Designing a minibinder against bacterial ribose-5-phosphate isomerase

The target, a bacterial ribose-5-phosphate isomerase, has this sequence: MLFLAADHRGFTLKEKIKTYLFLKKVVYEDLGAVELKPGDDYPDYARLLAEKVLGYKDNVGIALCGSGAGMNIVLNKFDGIRAGVGENPDMITAQRRDDNINVLVIPTDFVNDTDAYLMVDRFLHETFKSDPKYQRRLNKIKVIEQGN

The starting design is a 75-residue minibinder: MSSLSLEELLEFHDEVKEEVEERFKKKGLKFNDEELKDEVLEVAEKHAKRRGLKMDALVLDMVDIIIFEIREKFR

Predicted structure:
Amino acid sequence: MLFLAADHRGFTLKEKIKTYLFLKKVVYEDLGAVELKPGDDYPDYARLLAEKVLGYKDNVGIALCGSGAGMNIVLNKFDGIRAGVGENPDMITAQRRDDNINVLVIPTDFVNDTDAYLMVDRFLHETFKSDPKYQRRLNKIKVIEQGN
Amino acid sequence: MSSLSLEELLEFHDEVKEEVEERFKKKGLKFNDEELKDEVLEVAEKHAKRRGLKMDALVLDMVDIIIFEIREKFR
Repeated sequence: MLFLAADHRGFTLKEKIKTYLFLKKVVYEDLGAVELKPGDDYPDYARLLAEKVLGYKDNVGIALCGSGAGMNIVLNKFDGIRAGVGENPDMITAQRRDDNINVLVIPTDFVNDTDAYLMVDRFLHETFKSDPKYQRRLNKIKVIEQGN
Repeated sequence: MSSLSLEELLEFHDEVKEEVEERFKKKGLKFNDEELKDEVLEVAEKHAKRRGLKMDALVLDMVDIIIFEIREKFR
């Protein structure tokens, strides 16, 4: 299941991505904001998104904000979340294949509509490589989480 | 907000995209970005008028998505 979340700075691009996903017949749930709310707090949306993504093993999320940093910081504080900030489609391909990100963070101040659509496609289409070295690295991340 | 149902929006998208693709395929020509944008907008306006659909923000976002899809298919 795909979940979407954005603060006020990511709102407009999130709505365009929803139109794109609808036309591609991709099922998603929008966790908000459902309307533009100047001054809303990104940690509230990041928390909702992390909880939904962790609710089932195949769940993924897309978070949108201005710089990407704030959403990414909060998301990565949740054990089992692997959020990555993407500025172009090739970054997302690498992060999916090598690091098995389960949340894409789109920094809307730096990404145009066309690249956002491509990044969404790469995020949803690319799969994690089963090479043992990549899985070993993910296991080391899990060990770090357990020591927190 | 558009007055069309979700199914009608999908039909609008599919019909506009298919018509533009057929026009360029029949010509056997490469096209530049300007030619693509003009053709998609013209076809979209025709289909919107037939349906009584206003060229609002949603429809214009759909036009931009159709342009993107065709560009990626034929680049």

The site spans two helical stretches of the target. One supplies Lys16, Thr19, Tyr20, Phe22, Leu23 and Lys24, with Lys25 in the adjoining loop, and the other supplies Thr114, Tyr117 and Leu118. The binder meets them with its first and third helices. Every structure and outcome here is computed, and none is measured in an experiment.

Each variant carries one or more substitutions in the binder and is compared with the reference, the best design so far. The starting design is the first reference.

What does F68D do? Binder Phe68, on the third helix, rests against target Tyr20, Thr114, Tyr117 and Leu118.

Prediction: Computed binding goes down sharply, and the variant cannot be placed reliably on the target. The likely cause is that a short, charged side chain, costly to remove from water, replaces a ring covering a largely nonpolar patch.

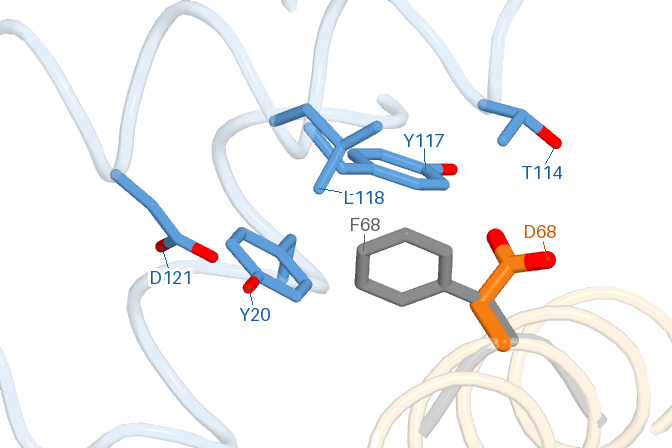
F68D is laid onto the earlier pose, with the old side chain gray, the new one orange, and target Tyr20, Thr114, Tyr117 and Leu118 blue. The close-ups each come from a single predicted structure, whose polar contacts are dashed; the text counts only contacts that most of the models share.

How does L9M/D61G/E72Q fare? Binder Leu9 touches target Phe22, while binder Asp61 and Glu72 meet target Lys16 and Leu118, respectively.

Prediction: The variant comes out far behind, with no dependable binding position. Glycine may loosen the third helix, but its effect cannot be separated from the other two.

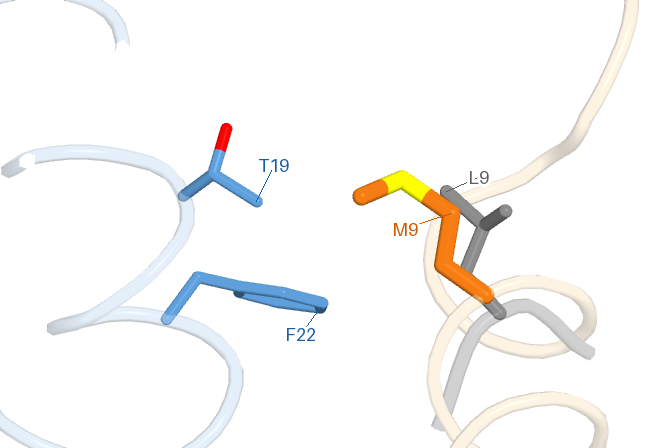
L9M is shown with target Thr19 and Phe22.

What follows from L10K/F68Y/E72R? Binder Leu10 lies against target Phe22 and Leu23, binder Phe68 covers the patch around target Tyr117, and binder Glu72 touches target Leu118.

Prediction: There is a large predicted loss, and the arrangement of the complex is uncertain. A charge at position 10 or a hydroxyl at 68 could suit these nonpolar surfaces poorly, though neither is tested alone.

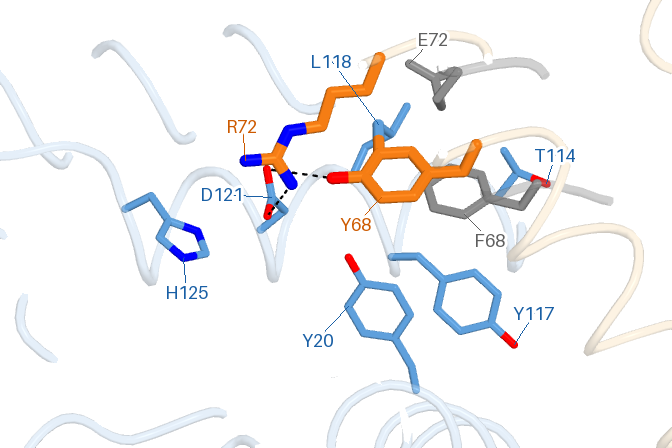
F68Y and E72R appear with target Tyr20, Tyr117, Leu118 and Asp121.

What about E72R alone, changing the binder glutamate beside target Leu118?

Prediction: The variant is predicted to bind more weakly. The arginine keeps the contact and adds a salt bridge to target Asp121, so the contacts do not explain the loss. A new charge pair is no guarantee of improvement.

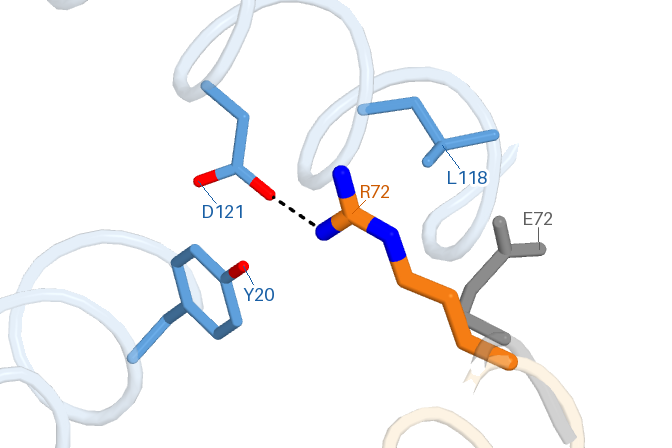
E72R is drawn with target Tyr20, Leu118 and Asp121.

How does L6R compare? Binder Leu6, early in the first helix, leans on target Phe22.

Prediction: Computed binding goes up, and this variant becomes the reference. Arg6 still touches the same ring. Arginine may suit this spot because it can lie along an aromatic face while keeping its charge in water, although no new partner appears.

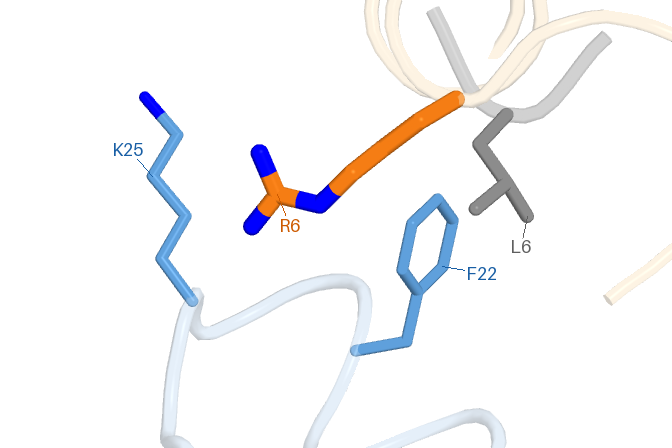
L6R is shown with target Phe22 and Lys25.

What happens with F68H, which exchanges the binder ring touching target Tyr20, Thr114, Tyr117 and Leu118?

Prediction: The variant is inferior by the score. Histidine loses target Thr114 while keeping the other partners. Its smaller, more polar ring is probably a poorer match for this hydrophobic surface.

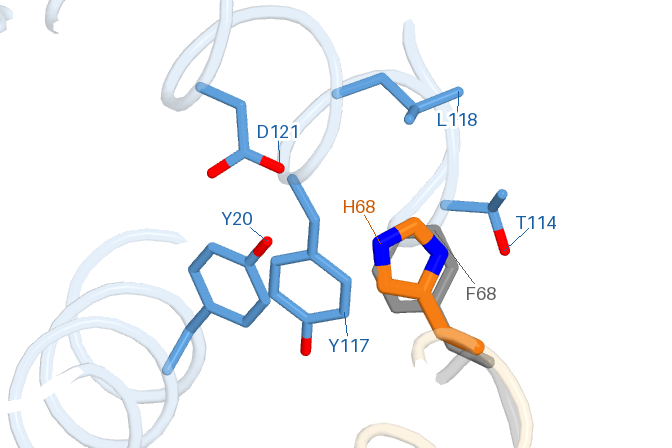
F68H appears with target Tyr20, Thr114, Tyr117 and Leu118.

Where does L58M/D61T/F68L land? Binder Leu58 touches target Thr19, binder Asp61 touches target Lys16, and binder Phe68 reaches target Tyr20, Thr114, Tyr117 and Leu118.

Prediction: It comes out ahead, and all three substitutions join L6R in the reference. Binder Met58 only grazes target Thr19, binder Thr61 meets both target Lys16 and Thr19, and binder Leu68 keeps target Tyr117 and Leu118. The threonine's added contact may help, but no single substitution can take the credit. Position 68 evidently does not have to be aromatic.

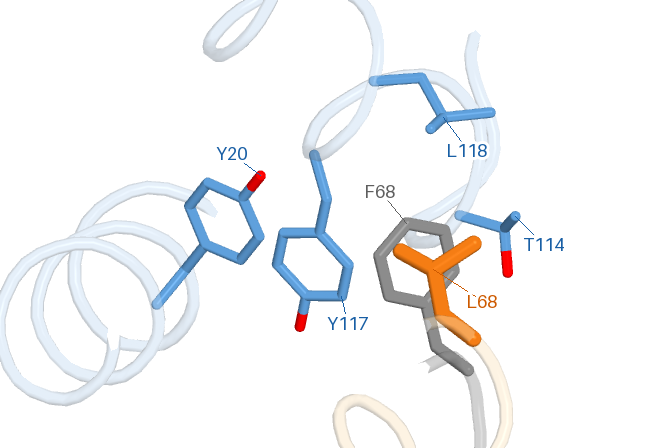
F68L is drawn with target Tyr20, Thr114, Tyr117 and Leu118.

What is the effect of T61N, given that binder Thr61 sits against target Lys16 and Thr19?

Prediction: Computed binding goes down steeply. Asparagine keeps both neighbors and even forms a hydrogen bond to target Thr19, so the contacts leave the drop unexplained. Perhaps that bond fails to repay the cost of drawing an amide out of water.

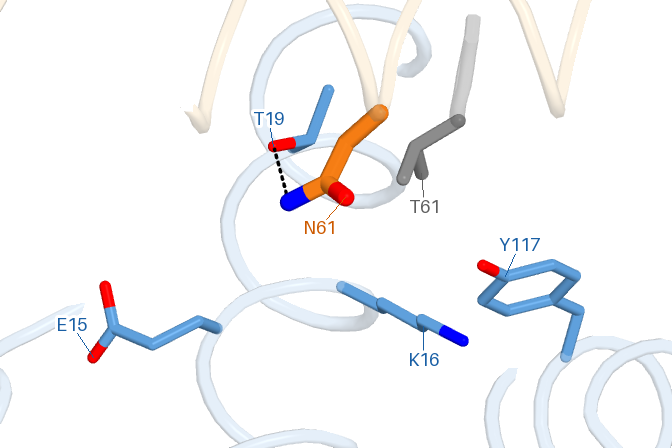
T61N is shown with target Glu15, Lys16, Thr19 and Tyr117.

How does L10F/T61I/E72K turn out? Binder Leu10 contacts target Phe22 and Leu23, binder Thr61 contacts target Lys16 and Thr19, and binder Glu72 contacts target Leu118.

Prediction: The predicted loss is large, and no trustworthy complex emerges. Extra bulk at 10 or 61 may crowd the interface, and the charge reversal echoes E72R, but the blame cannot be divided.

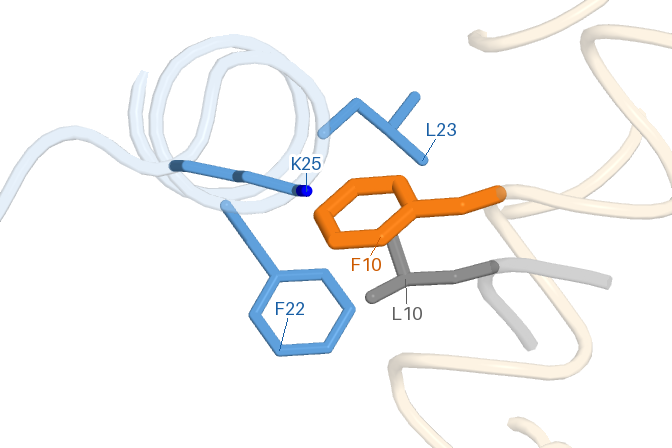
L10F appears with target Phe22, Leu23 and Lys25.

What does D64I bring? Binder Asp64 lies on the third helix and has no consistent contact with the target.

Prediction: The variant falls far behind, and its placement becomes uncertain. A new hydrophobic side chain beside the binding face might encourage competing orientations. A residue can matter even without a regular partner.

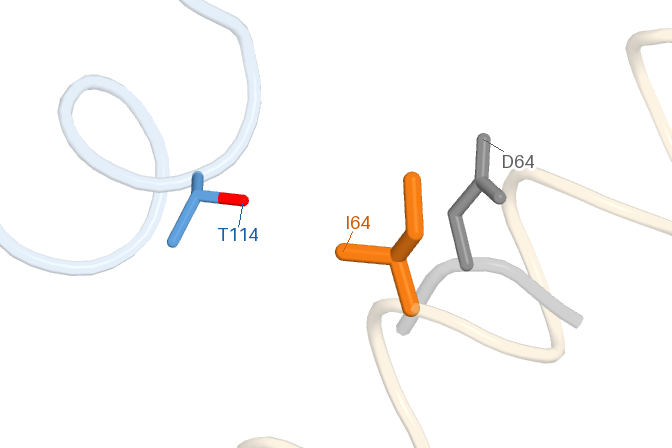
D64I is drawn with target Thr114.

And L9W, at the binder leucine that rests on target Phe22?

Prediction: Weaker binding is predicted. Tryptophan touches the same residue and finds no other partner. Its bulk may be awkward to accommodate, though the contacts show no clear cause.

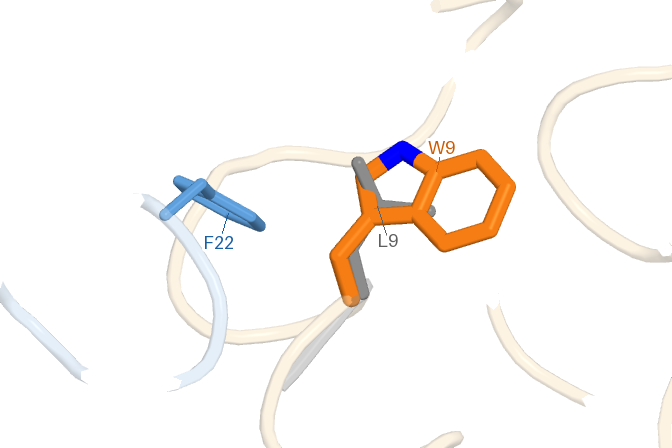
L9W is shown with target Phe22.

What comes of M62A? Binder Met62 extends from the third helix to target Leu23.

Prediction: Computed binding goes down. Alanine hardly reaches target Leu23, which also loses binder Leu10 and picks up binder Leu9. The shorter side chain probably leaves a gap that this rearrangement does not make good.

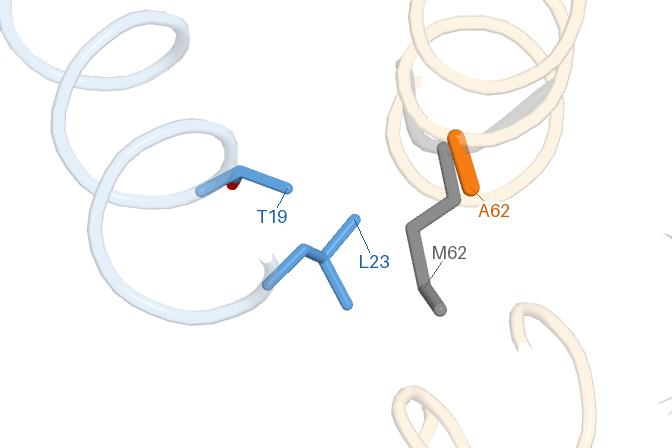
M62A appears with target Thr19 and Leu23.

How does S5L fare? Binder Ser5, on the first helix, makes no lasting contact with the target.

Prediction: The variant is superior by the score, and S5L is carried into the reference. Leu5 has no regular partner either, but binder Met1 now touches target Phe22, and binder Met58 settles against target Thr19 and Phe22. The benefit seems indirect, perhaps from a steadier first helix, since leucine favors helices more than serine does.

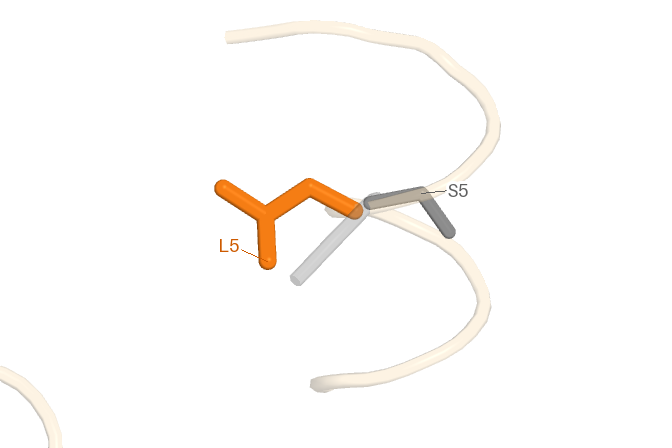
S5L is shown with no target residue near enough to draw.

What does L68H do? In the current reference, binder Leu68 touches target Thr114, Tyr117 and Leu118.

Prediction: The result is a predicted loss. Histidine again fails to hold target Thr114. It has now trailed both phenylalanine and leucine, which suggests that this patch prefers a nonpolar side chain.

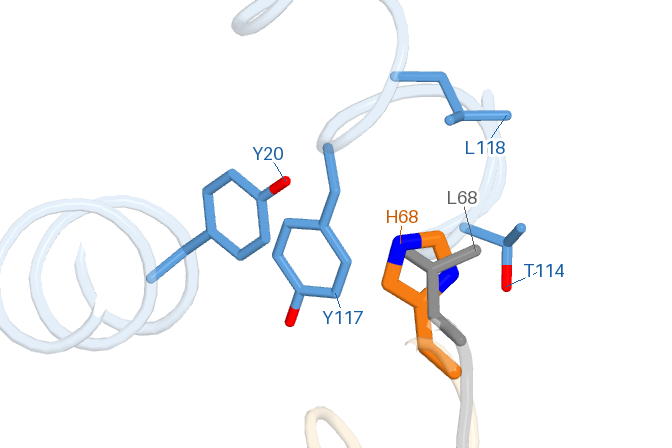
L68H is drawn with target Tyr20, Thr114, Tyr117 and Leu118.

What happens with M58F/D64I/I65V? Binder Met58 touches target Thr19 and Phe22, binder Asp64 has no regular partner, and binder Ile65 nestles among target Thr19, Tyr20, Leu23 and Tyr117.

Prediction: The variant is predicted to bind much more weakly, and the binder shifts on the target. Its Ile64 takes over the former partners of Ile65, its Val65 has no steady contact, and its Phe58 moves to target Thr114. Binder Leu10 loses target Leu23, and binder Thr61 loses target Lys16. This fits the idea that isoleucine at 64 invites a competing orientation, though the other substitutions may contribute.

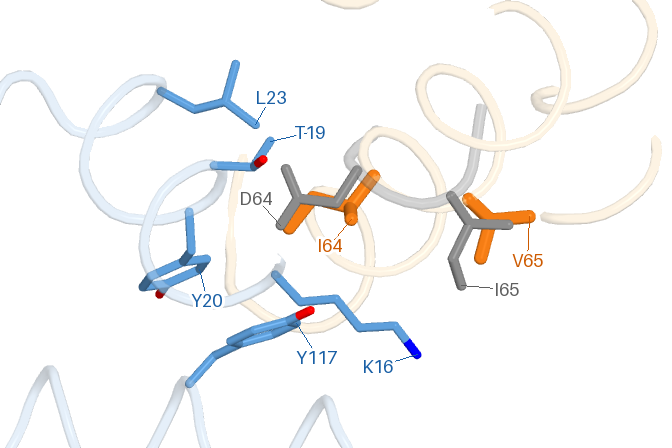
I65V and D64I appear with target Thr19, Tyr20, Leu23 and Tyr117, the old binder laid onto the new pose.

Where does S3E/T61N/I65V land? Binder Ser3 has no steady target contact, binder Thr61 meets target Lys16 and Thr19, and binder Ile65 meets target Thr19, Tyr20, Leu23 and Tyr117.

Prediction: It comes out far behind. In the binder, Glu3 gains no partner and Asn61 keeps its neighbors, while Val65 and Met58 both lose target Thr19. T61N is a plausible cause given its earlier result, but it is not isolated here.

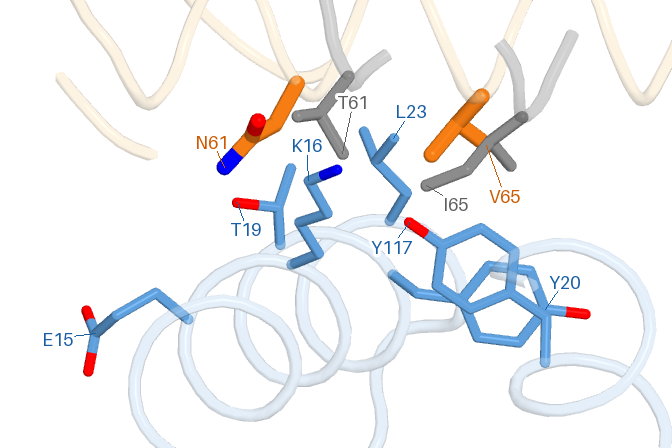
I65V and T61N are shown with target Lys16, Thr19, Tyr20, Leu23 and Tyr117.

What about I65V alone, at the binder isoleucine touching target Thr19, Tyr20, Leu23 and Tyr117?

Prediction: Computed binding is essentially unchanged, and the reference keeps Ile65. Valine holds only target Tyr20 and Leu23, and binder Asp64 comes close to the like charge of target Asp113. The smaller branched side chain apparently preserves enough packing, so I65V alone is unlikely to explain the two preceding losses.

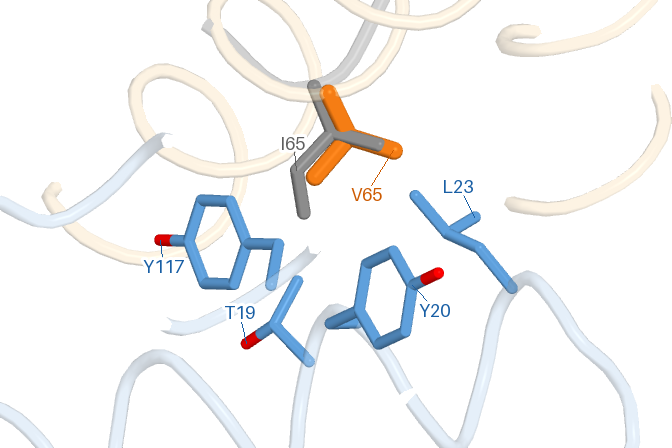
I65V is drawn with target Thr19, Tyr20, Leu23 and Tyr117.

How does R6Y compare, replacing the binder arginine that lies on target Phe22?

Prediction: The variant is inferior by the score. Tyrosine still touches that ring, but binder Met1 no longer does. With leucine also trailing arginine, a flexible, charged side chain may fit here better than a more hydrophobic one.

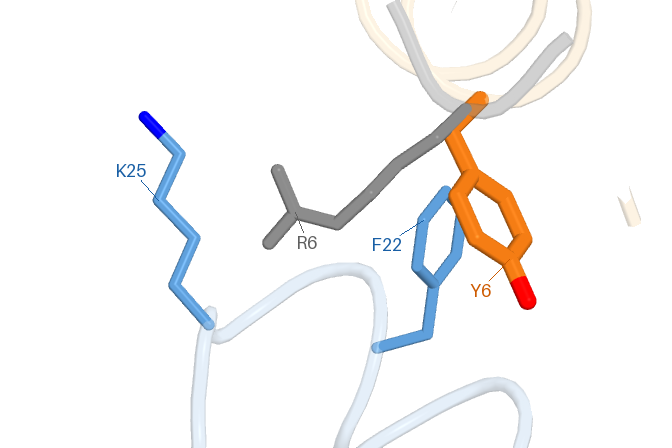
R6Y appears with target Phe22 and Lys25.

What does T61N do now that the reference includes S5L? Binder Thr61 still rests against target Lys16 and Thr19.

Prediction: Computed binding goes down, plainly but less steeply than before. The hydrogen bond to target Thr19 returns, yet binder Met58 loses that residue, binder Leu68 loses target Leu118, and the salt bridge from binder Glu69 to target Lys24 breaks. Accommodating asparagine may disturb the seating of the third helix.

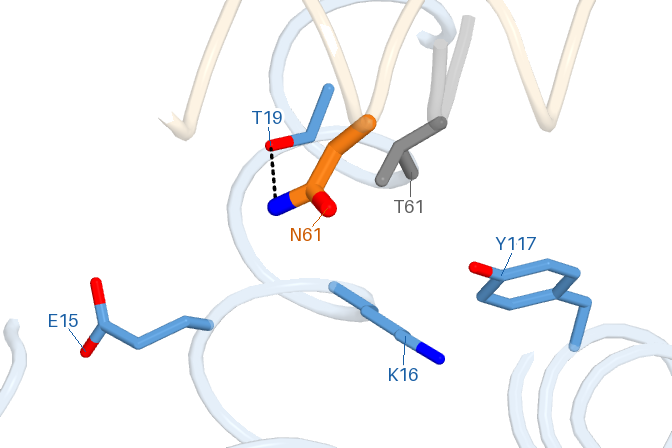
T61N is drawn with target Glu15, Lys16, Thr19 and Tyr117.

The best design overall carries S5L/L6R/L58M/D61T/F68L. It comes out far ahead of the start in the prediction, and its interface is modelled with confidence.

Its sequence is: MSSLLREELLEFHDEVKEEVEERFKKKGLKFNDEELKDEVLEVAEKHAKRRGLKMDAMVLTMVDIIILEIREKFR

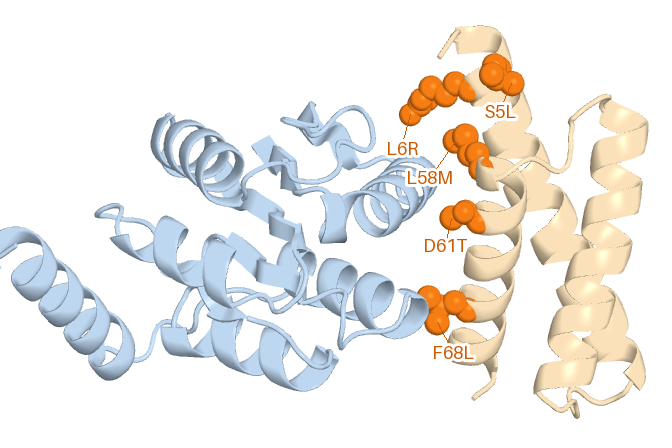
The whole final complex has the target in pale blue and the binder in pale orange, with side chains that differ from the start as orange spheres.

The predictions favor a binder that covers this target's nonpolar surface with mostly aliphatic side chains. On the first helix, binder Leu9 and Leu10 meet target Phe22, binder Leu10 and His13 meet target Leu23, and binder Leu10 also reaches target Lys25. Arginine is preferred at position 6, against target Phe22. Leucine at 5 appears to help indirectly, as binder Met1 and Met58 gather around that same ring.

On the third helix, the predictions favor threonine over asparagine at 61, against target Lys16 and Thr19, and a side chain at 62 long enough to reach target Leu23, such as methionine. Position 65 accepts isoleucine or valine against target Tyr20 and Leu23. Position 68 does best with a hydrophobic residue, such as leucine, facing target Thr114, Tyr117 and Leu118. Binder Glu69 pairs with target Lys24, although neither it nor binder His13 is ever varied, and glutamate is preferred to arginine at 72.

The choices to avoid, by these predictions, are aspartate or histidine at 68, asparagine at 61, alanine at 62, isoleucine at 64, tryptophan at 9 and tyrosine at 6. At this site, preserving the nonpolar packing and the binder's orientation appears to matter more for computed binding than adding a hydrogen bond or a salt bridge.